# Changing a minibinder against adenylate kinase

The target is adenylate kinase from Cytophagales.

Target sequence: MKQILIIYGPPYSGSSHTGLQIADYYKGVSLSVSDLMRKEVREKSKLGSLLSSYIQKGQVIPLSVTEQLLYESFKQHQNEELLVFINFPKNTSEAESIAEIAPLFGYQNINTVSLVINEQMIIERMQQANTHDVEAIWEKLESYYTNISFVINHYEETGILQVIDFSENVNFLVEEISKSTGLKVTP

Starting binder: MKIPQSTYNKAMLHIVRIGRIIHRLAAGNASPEERLELLEELEKEIEEFAEFLKKVVEEARKQAQ

Structure prediction before any mutation:
Amino acid sequence: MKQILIIYGPPYSGSSHTGLQIADYYKGVSLSVSDLMRKEVREKSKLGSLLSSYIQKGQVIPLSVTEQLLYESFKQHQNEELLVFINFPKNTSEAESIAEIAPLFGYQNINTVSLVINEQMIIERMQQANTHDVEAIWEKLESYYTNISFVINHYEETGILQVIDFSENVNFLVEEISKSTGLKVTP
Amino acid sequence: MKIPQSTYNKAMLHIVRIGRIIHRLAAGNASPEERLELLEELEKEIEEFAEFLKKVVEEARKQAQ
């Protein structure tokens, strides 16, 4: 059965690296919309030229462009049993786009996991960093909680959000995710 | 026993904003006027966090009945 796993975690929590490890453990494919955008721009595709125009003008990329990227990503990876997104979608409109597009390619199950960090890890990073680096840490944390909170609330309200304590032990995280979501590790 | 993830995220936003203000005060780069502005901002953020927490506690009390 084709499934989608969405993983959220604040910056400096190791969530991006851990999300890739989780995807590898389940033998899923991790998708990065930002990487796909960079690829289209680098290859100067029709979509890449359009993306470059918005980027050069400092304009927000329209939802319709993001939907094209999602559609092509699903089409390219439609033979994969598990697709993993990390810190994406970033808003409710994008979340609705995934829910609309994914079934067209046979992805009926969407599971979302929010990783709860151990605040001691962030405190330790701040204690070891210089003053400039600490300010950047606070700024990115504020941006995360400001910008992603609505989409996390959306998934929580629809009943597909699971909350799991972060661990550097990937086996523990996979065990908790399997228990919460019913995802299976393929032998 | 777990609070909703939305409540946790809102609490974390307040905590992070408070932490940024305290860090800026501790860095020692602020003029006396900037330090006063930061202290006023800190006071406002703490008041907003307290109001948020009062609502969380009130909701928890209703559920404990």
């Amino acid at each position: 059965m084709k499934q989608i796993l969405i993983i959220y975690g604040p910056p400096y929590s190791g969530s991006s690296h851990t999300g890739l490890q989780i995807a590898d453990y389940y033998k899923g494919v991790s998708l990065s919309v930002s990487d796909l955008m960079r690829k289209e721009v680098r290859e100067k595709s029709k979509l890449g030229s359009l993306l470059s125009s918005y980027i050069q003008k400092g304009q927000v990329i329209p939802l319709s462009v993001t939907e094209q990227l999602l559609y092509e990503s699903f089409k390219q990876h439609q033979n994969e049993e598990l697709l993993v997104f990390i810190n994406f979608p970033k808003n409710t409109s994008e979340a609705e786009s995934i829910a609309e597009i994914a079934p067209l390619f046979g992805y009926q199950n969407i599971n979302t996991v929010s990783l709860v960090i151990n605040e001691q890890m962030i405190i330790e990073r701040m204690q070891q960093a210089n003053t400039h680096d600490v300010e950047a840490i606070w700024e990115k944390l504020e941006s995360y909680y400001t910008n992603i909170s609505f989409v996390i609330n959306h998934y929580e309200e629809t009943g597909i959000l699971q909350v799991i304590d972060f661990s550097e032990n990937v086996n523990f995280l996979v065990e908790e995710i399997s228990k919460s979501t019913g995802l299976k590790v393929t032998p | 026993m777990k609070i909703p993830q939305s409540t946790y995220n809102k609490a974390m936003l307040h905590i992070v904003r408070i932490g940024r203000i305290i860090h800026r005060l501790a860095a020692g780069n602020a003029s006396p006027e900037e330090r006063l502005e930061l202290l006023e901002e800190l006071e406002k953020e703490i008041e907003e966090f307290a109001e948020f927490l009062k609502k969380v506690v009130e909701e928890a009390r209703k559920q404990a009945q």

All structures and binding effects described here are predicted by computation, not measured at the bench.

## Round 1: Q5->M + H23->Y

What do Q5->M + H23->Y do in the binder's first helix?

Prediction: The pair is neutral in silico. Neither version finds a well-defined position on the target, and the starting binder remains the template, the design on which changes are made.

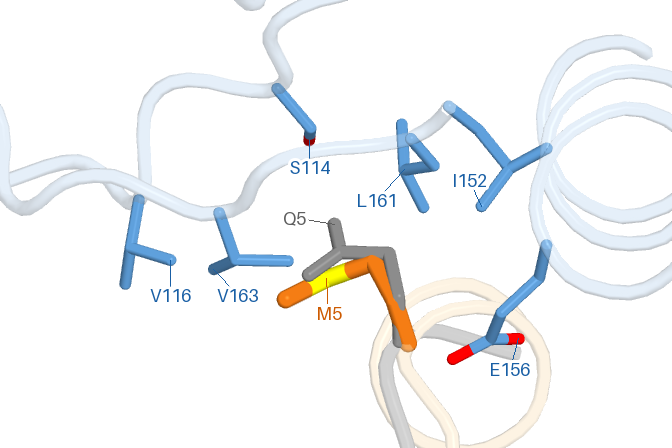
Q5->M, with the old side chain gray, the new one orange, and target residues including S114, I152 and E156 blue. These views use one predicted model apiece and draw its polar contacts as dashes; the text follows the consensus of the predictions, so the two can differ.

## Round 2: R20->L

How does R20->L fare?

Prediction: It is predicted to be neutral and is not kept. Trading this helix residue's positive charge for a hydrophobic side chain leaves the binder's placement uncertain.

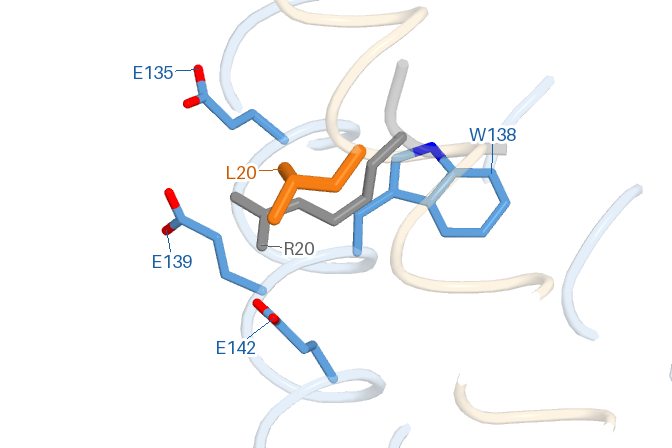
R20->L with target E135, W138, E139 and E142.

## Round 3: S6->D + R17->E

What follows from S6->D + R17->E?

Prediction: A predicted loss, so the template stays. The first helix becomes more negative, but there is no reliable bound structure to show why that matters.

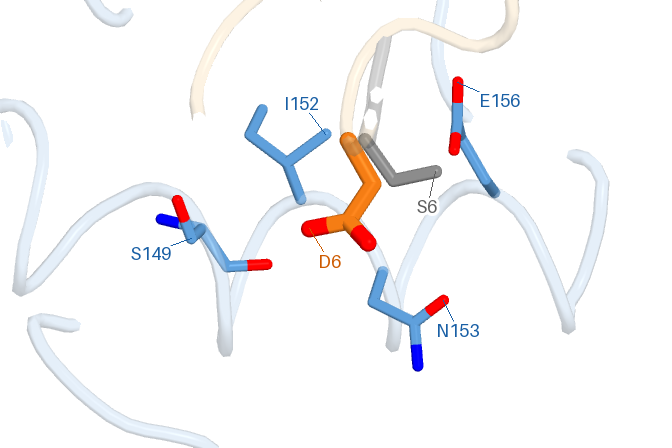
S6->D with target S149, I152, N153 and E156.

## Round 4: G19->M + R20->Y

What about the neighbouring changes G19->M + R20->Y?

Prediction: The pair underperforms in silico and is dropped. It adds bulk and removes a charge, though with docking still unresolved, the cause is unknown.

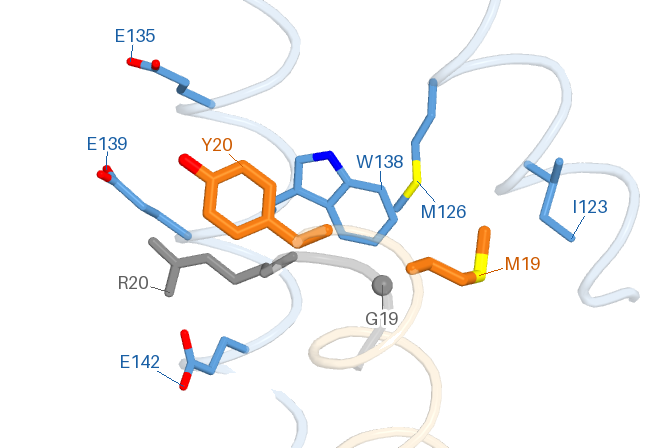
G19->M + R20->Y with target I123, M126, W138 and E142.

## Round 5: R17->M + R20->P

How does the binder respond to R17->M + R20->P?

Prediction: It is expected to be a weaker binder and is set aside. Proline may disrupt the helix, but no dependable contacts are available to support an explanation.

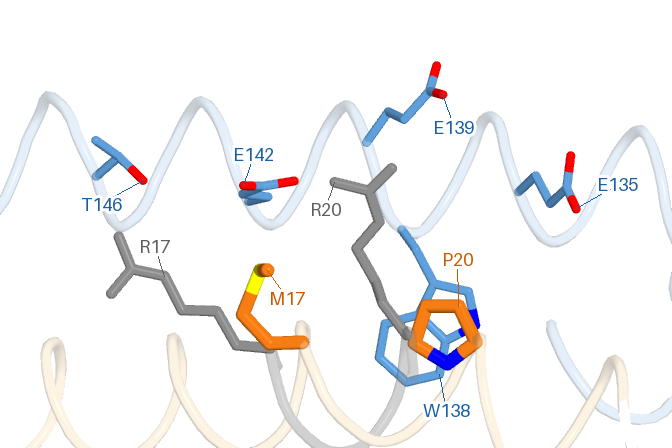
R17->M + R20->P with target E135, W138, E142 and T146.

## Round 6: Q5->E + H23->W

What is the effect of Q5->E + H23->W?

Prediction: A large predicted gain, making this the new template. The binder now has a well-defined position, its first helix lying along the target. Binder E5 hydrogen-bonds to target S114, makes a backbone hydrogen bond with E156, and rests against I152, L161 and V163. Further along, binder W23 nestles against target T131, V134, E135 and W138.

Glutamate offers a hydrogen-bonding tip on a nonpolar stem, and tryptophan a broad packing surface. They plausibly anchor opposite ends of the interface, though neither can be credited alone.

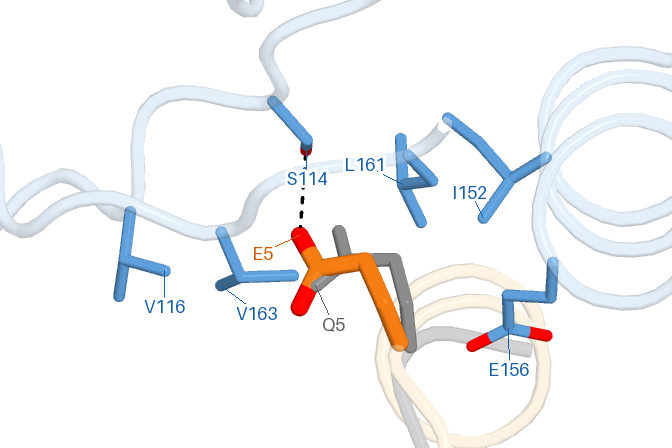
Q5->E with target S114, I152, E156, L161 and V163.

## Round 7: L13->I + R20->K

Do the conservative changes L13->I + R20->K matter?

Prediction: They are predicted to be deleterious and are discarded. Binder I13 touches target Y145 and T146, as leucine does. However, binder R20 forms salt bridges with target E135, E139 and E142, of which lysine keeps only the last. Binder M12 also loses touch with target E119. Lysine's smaller charged group may cover the acidic patch less well.

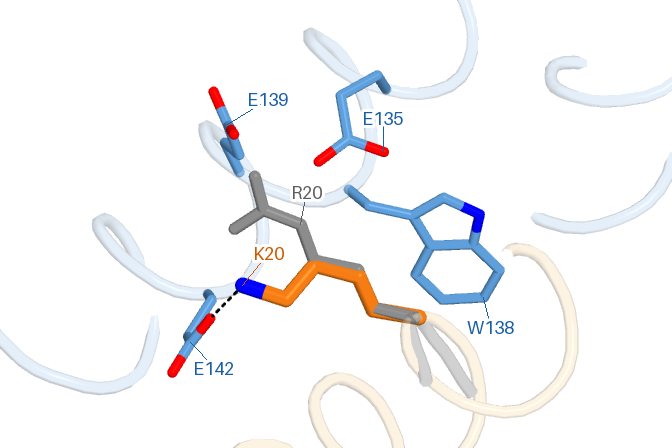
R20->K with target E135, W138, E139 and E142.

## Round 8: E5->R + W23->E

What happens with E5->R + W23->E?

Prediction: A large predicted loss, and the template stands. The binder no longer docks convincingly. Reversing the charge beside target S114, removing the aromatic ring beside target V134 and W138, or both could be responsible.

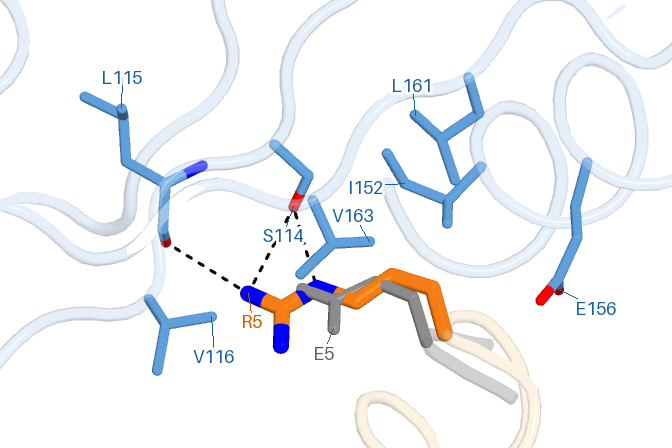
E5->R with target S114, I152, E156 and V163.

## Round 9: M12->Y + R20->Y

How do the tyrosines of M12->Y + R20->Y perform?

Prediction: They underperform badly in silico and are not kept. In the template, binder M12 lies against target E119 and Y145, while binder R20 pairs with the acidic patch. The variant has no settled placement, perhaps because the rings fit poorly or the salt bridges are missed.

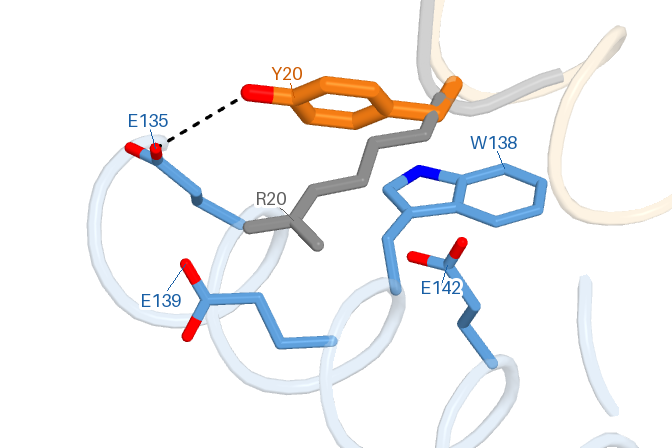
R20->Y with target E135, W138, E139 and E142.

## Round 10: V16->M + W23->I

Where does V16->M + W23->I lead?

Prediction: This is expected to be a much weaker binder, so the template is unchanged. Binder V16 sits among target W138, L141, E142 and Y145, whereas the variant cannot be placed reliably. Methionine may be too long there, and isoleucine may offer too little surface to replace tryptophan.

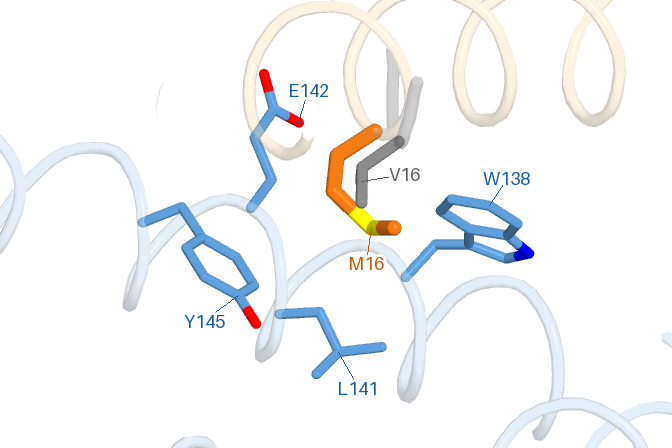
V16->M with target W138, L141, E142 and Y145.

## Round 11: E5->I + G19->A

What comes of E5->I + G19->A?

Prediction: The pair is predicted to be strongly deleterious and is dropped. The binding mode becomes uncertain. Isoleucine cannot reproduce glutamate's side-chain hydrogen bond to target S114, which is one possible cause. Binder G19 only grazes target W138, but an added methyl group could also contribute.

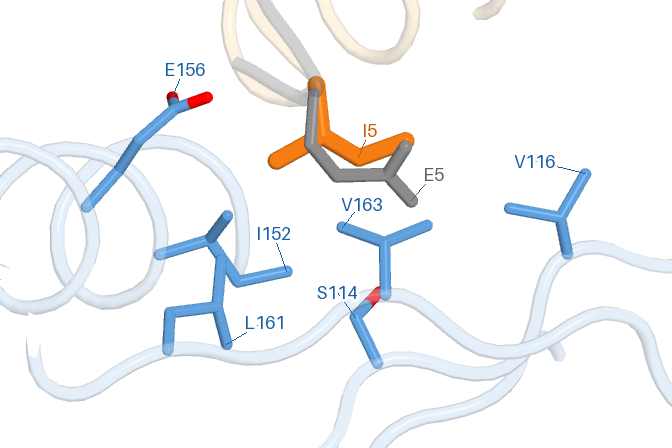
E5->I with target S114, I152, L161 and V163.

## Round 12: P4->K + R20->H

How does P4->K + R20->H compare with the template?

Prediction: It outperforms the template in silico and replaces it. In the loop before the first helix, binder P4 hardly reaches target E156, whereas lysine lies against it and hydrogen-bonds to target N153. Binder H20 stays against target W138 and exchanges arginine's salt bridges for hydrogen bonds to E135 and E142. Binder R17 also loses its salt bridge to target E142. The new loop contacts may outweigh these losses, but neither change is tested alone.

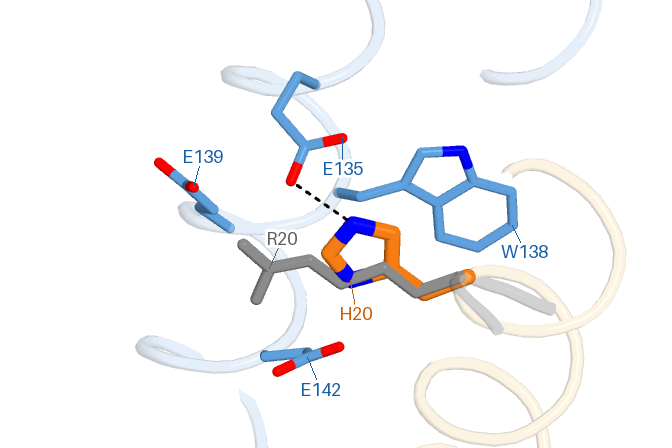
R20->H with target E135, W138, E139 and E142.

## Round 13: K4->P + R24->Y

What does K4->P + R24->Y do?

Prediction: It brings a predicted loss and is not carried forward. Proline gives up the hydrogen bond to target N153, and tyrosine reduces binder R24's salt bridge with target E135 to a glancing contact. Binder H20 also loses its packing against target E135 and its hydrogen bond to E142. The missing polar contacts are a likely explanation.

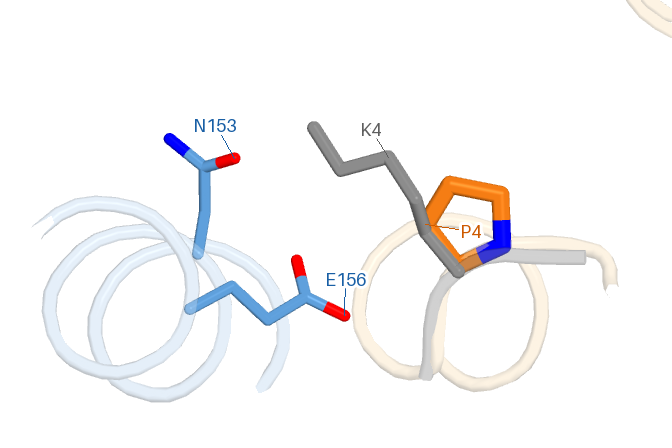
K4->P with target N153 and E156.

## Round 14: E5->K + K10->M

What is the outcome of E5->K + K10->M?

Prediction: A much weaker binder is expected, and the template stays. Binder K10 normally touches target S149, but the variant lacks a clear docking position. As in round 8, a positive charge at binder position 5 is suspect, though again not isolated.

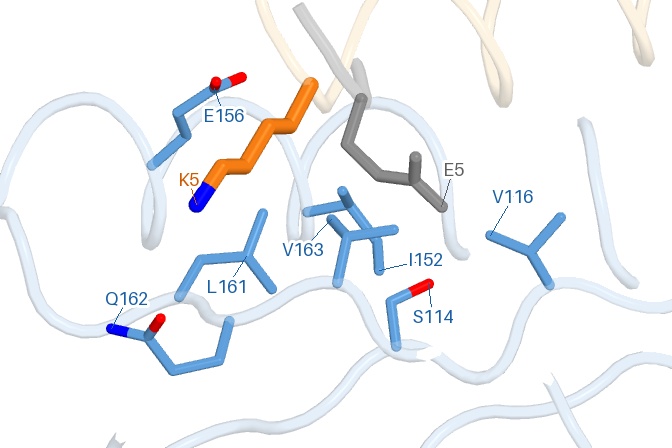
E5->K with target S114, I152, E156 and V163.

## Round 15: E5->T + L13->A

How do the shorter side chains of E5->T + L13->A fare?

Prediction: They are predicted to be strongly deleterious and are discarded. Binder T5 still touches target I152, L161 and V163 and hydrogen-bonds to E156, but no longer reaches S114. Binder A13 keeps target Y145 and loses T146. Elsewhere, binder N9 parts from target I148, while binder S6 gains a hydrogen bond to target N153. The new bonds apparently cannot make up for the shorter reach.

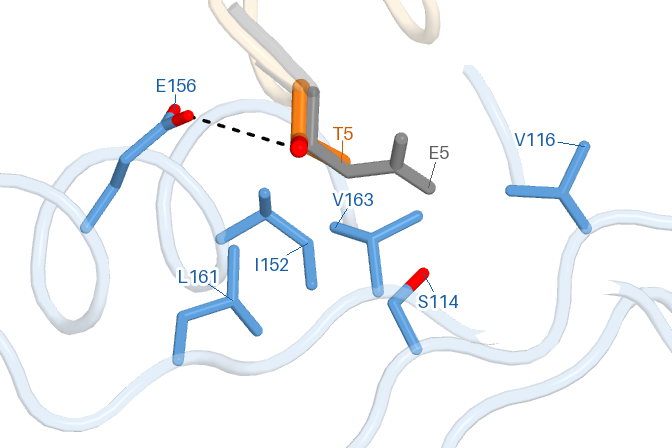
E5->T with target S114, I152, E156 and L161.

## Round 16: V16->A

What does V16->A do on its own?

Prediction: It causes a large predicted loss, so valine stays. This change alone leaves the binder without a reliable placement. Alanine probably underfills the space among target W138, L141, E142 and Y145. Together with round 10, this suggests a site suited to valine's size.

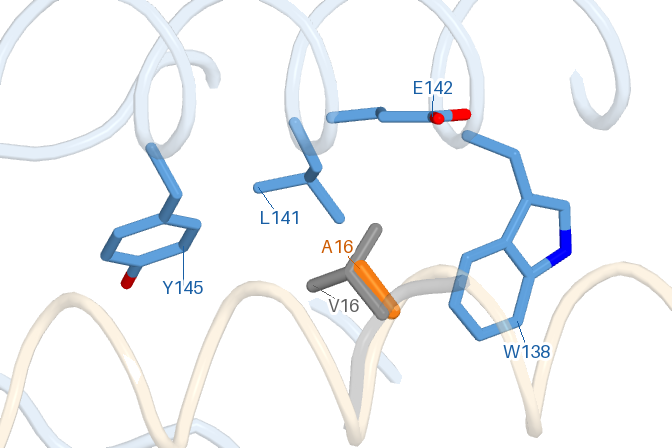
V16->A with target W138, L141, E142 and Y145.

## Round 17: Y8->R

What happens with Y8->R, early in the first helix?

Prediction: It is predicted to be beneficial and joins the template. Tyrosine's hydrogen bond to target E119 gives way to arginine lying against target V116, and binder H20 loses its hydrogen bond to target E142. These contacts do not explain the gain. A positive charge may suit the acidic surroundings, although no new salt bridge appears.

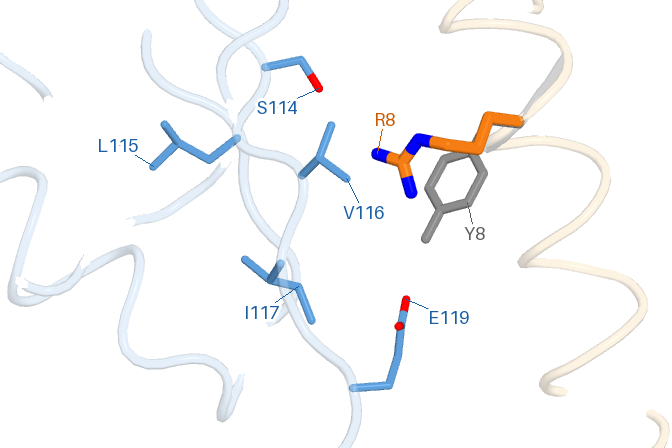
Y8->R with target S114, V116 and E119.

## Round 18: N9->L

How does N9->L affect the design?

Prediction: It is neutral in silico and is not adopted. Binder N9 touches target I148 and S149, and leucine extends that packing to Y145 and I152. Binder S6 gains a hydrogen bond to target N153 but loses contact with I152. The extra hydrophobic contact brings no clear predicted benefit.

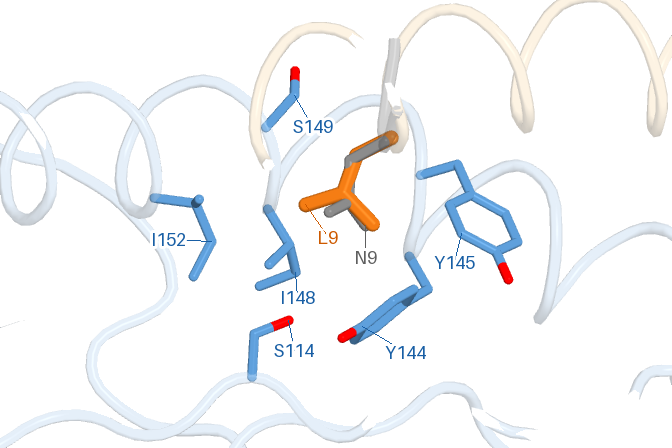
N9->L with target Y145, I148, S149 and I152.

## The final design

The best design comes from round 17, carries P4->K + Q5->E + Y8->R + R20->H + H23->W, and is expected to be a much stronger binder than the start.

Final binder: MKIKESTRNKAMLHIVRIGHIIWRLAAGNASPEERLELLEELEKEIEEFAEFLKKVVEEARKQAQ

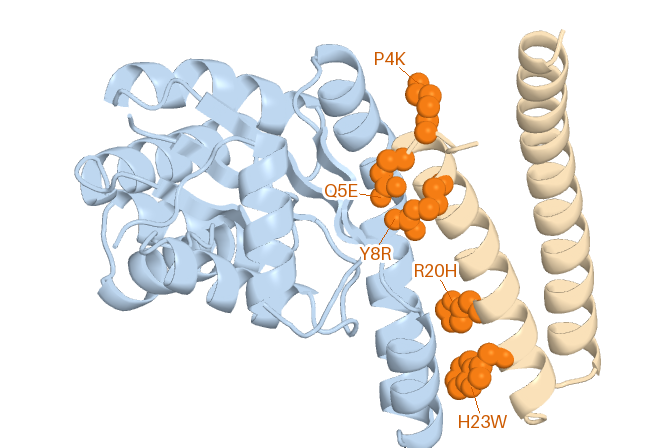
The final complex, with the target pale blue, the binder pale orange, and side chains that differ from the start as orange spheres.

## What does this target want from a binder?

The predictions favor a helix held at both ends and in the middle. At one end, they favor binder E5, which reaches target S114 while resting on I152, L161 and V163. At the other, they favor the broad ring of binder W23 beside target V134 and W138. Both preferences rest on paired changes. The evidence is more direct in the middle, where compact, branched V16 fits among target W138, L141 and Y145, with binder M12 and L13 adding nonpolar contact nearby.

Around these, the favored design has polar or positive side chains: K4 by target N153, R8 by target V116, and H20 and R24 by target E135. Binder position 9 accepts asparagine or leucine.

The predictions argue against shrinking binder V16 and, less directly, against lengthening it, replacing E5 or W23, trimming L13, or putting tyrosine at positions 12, 20 or 24.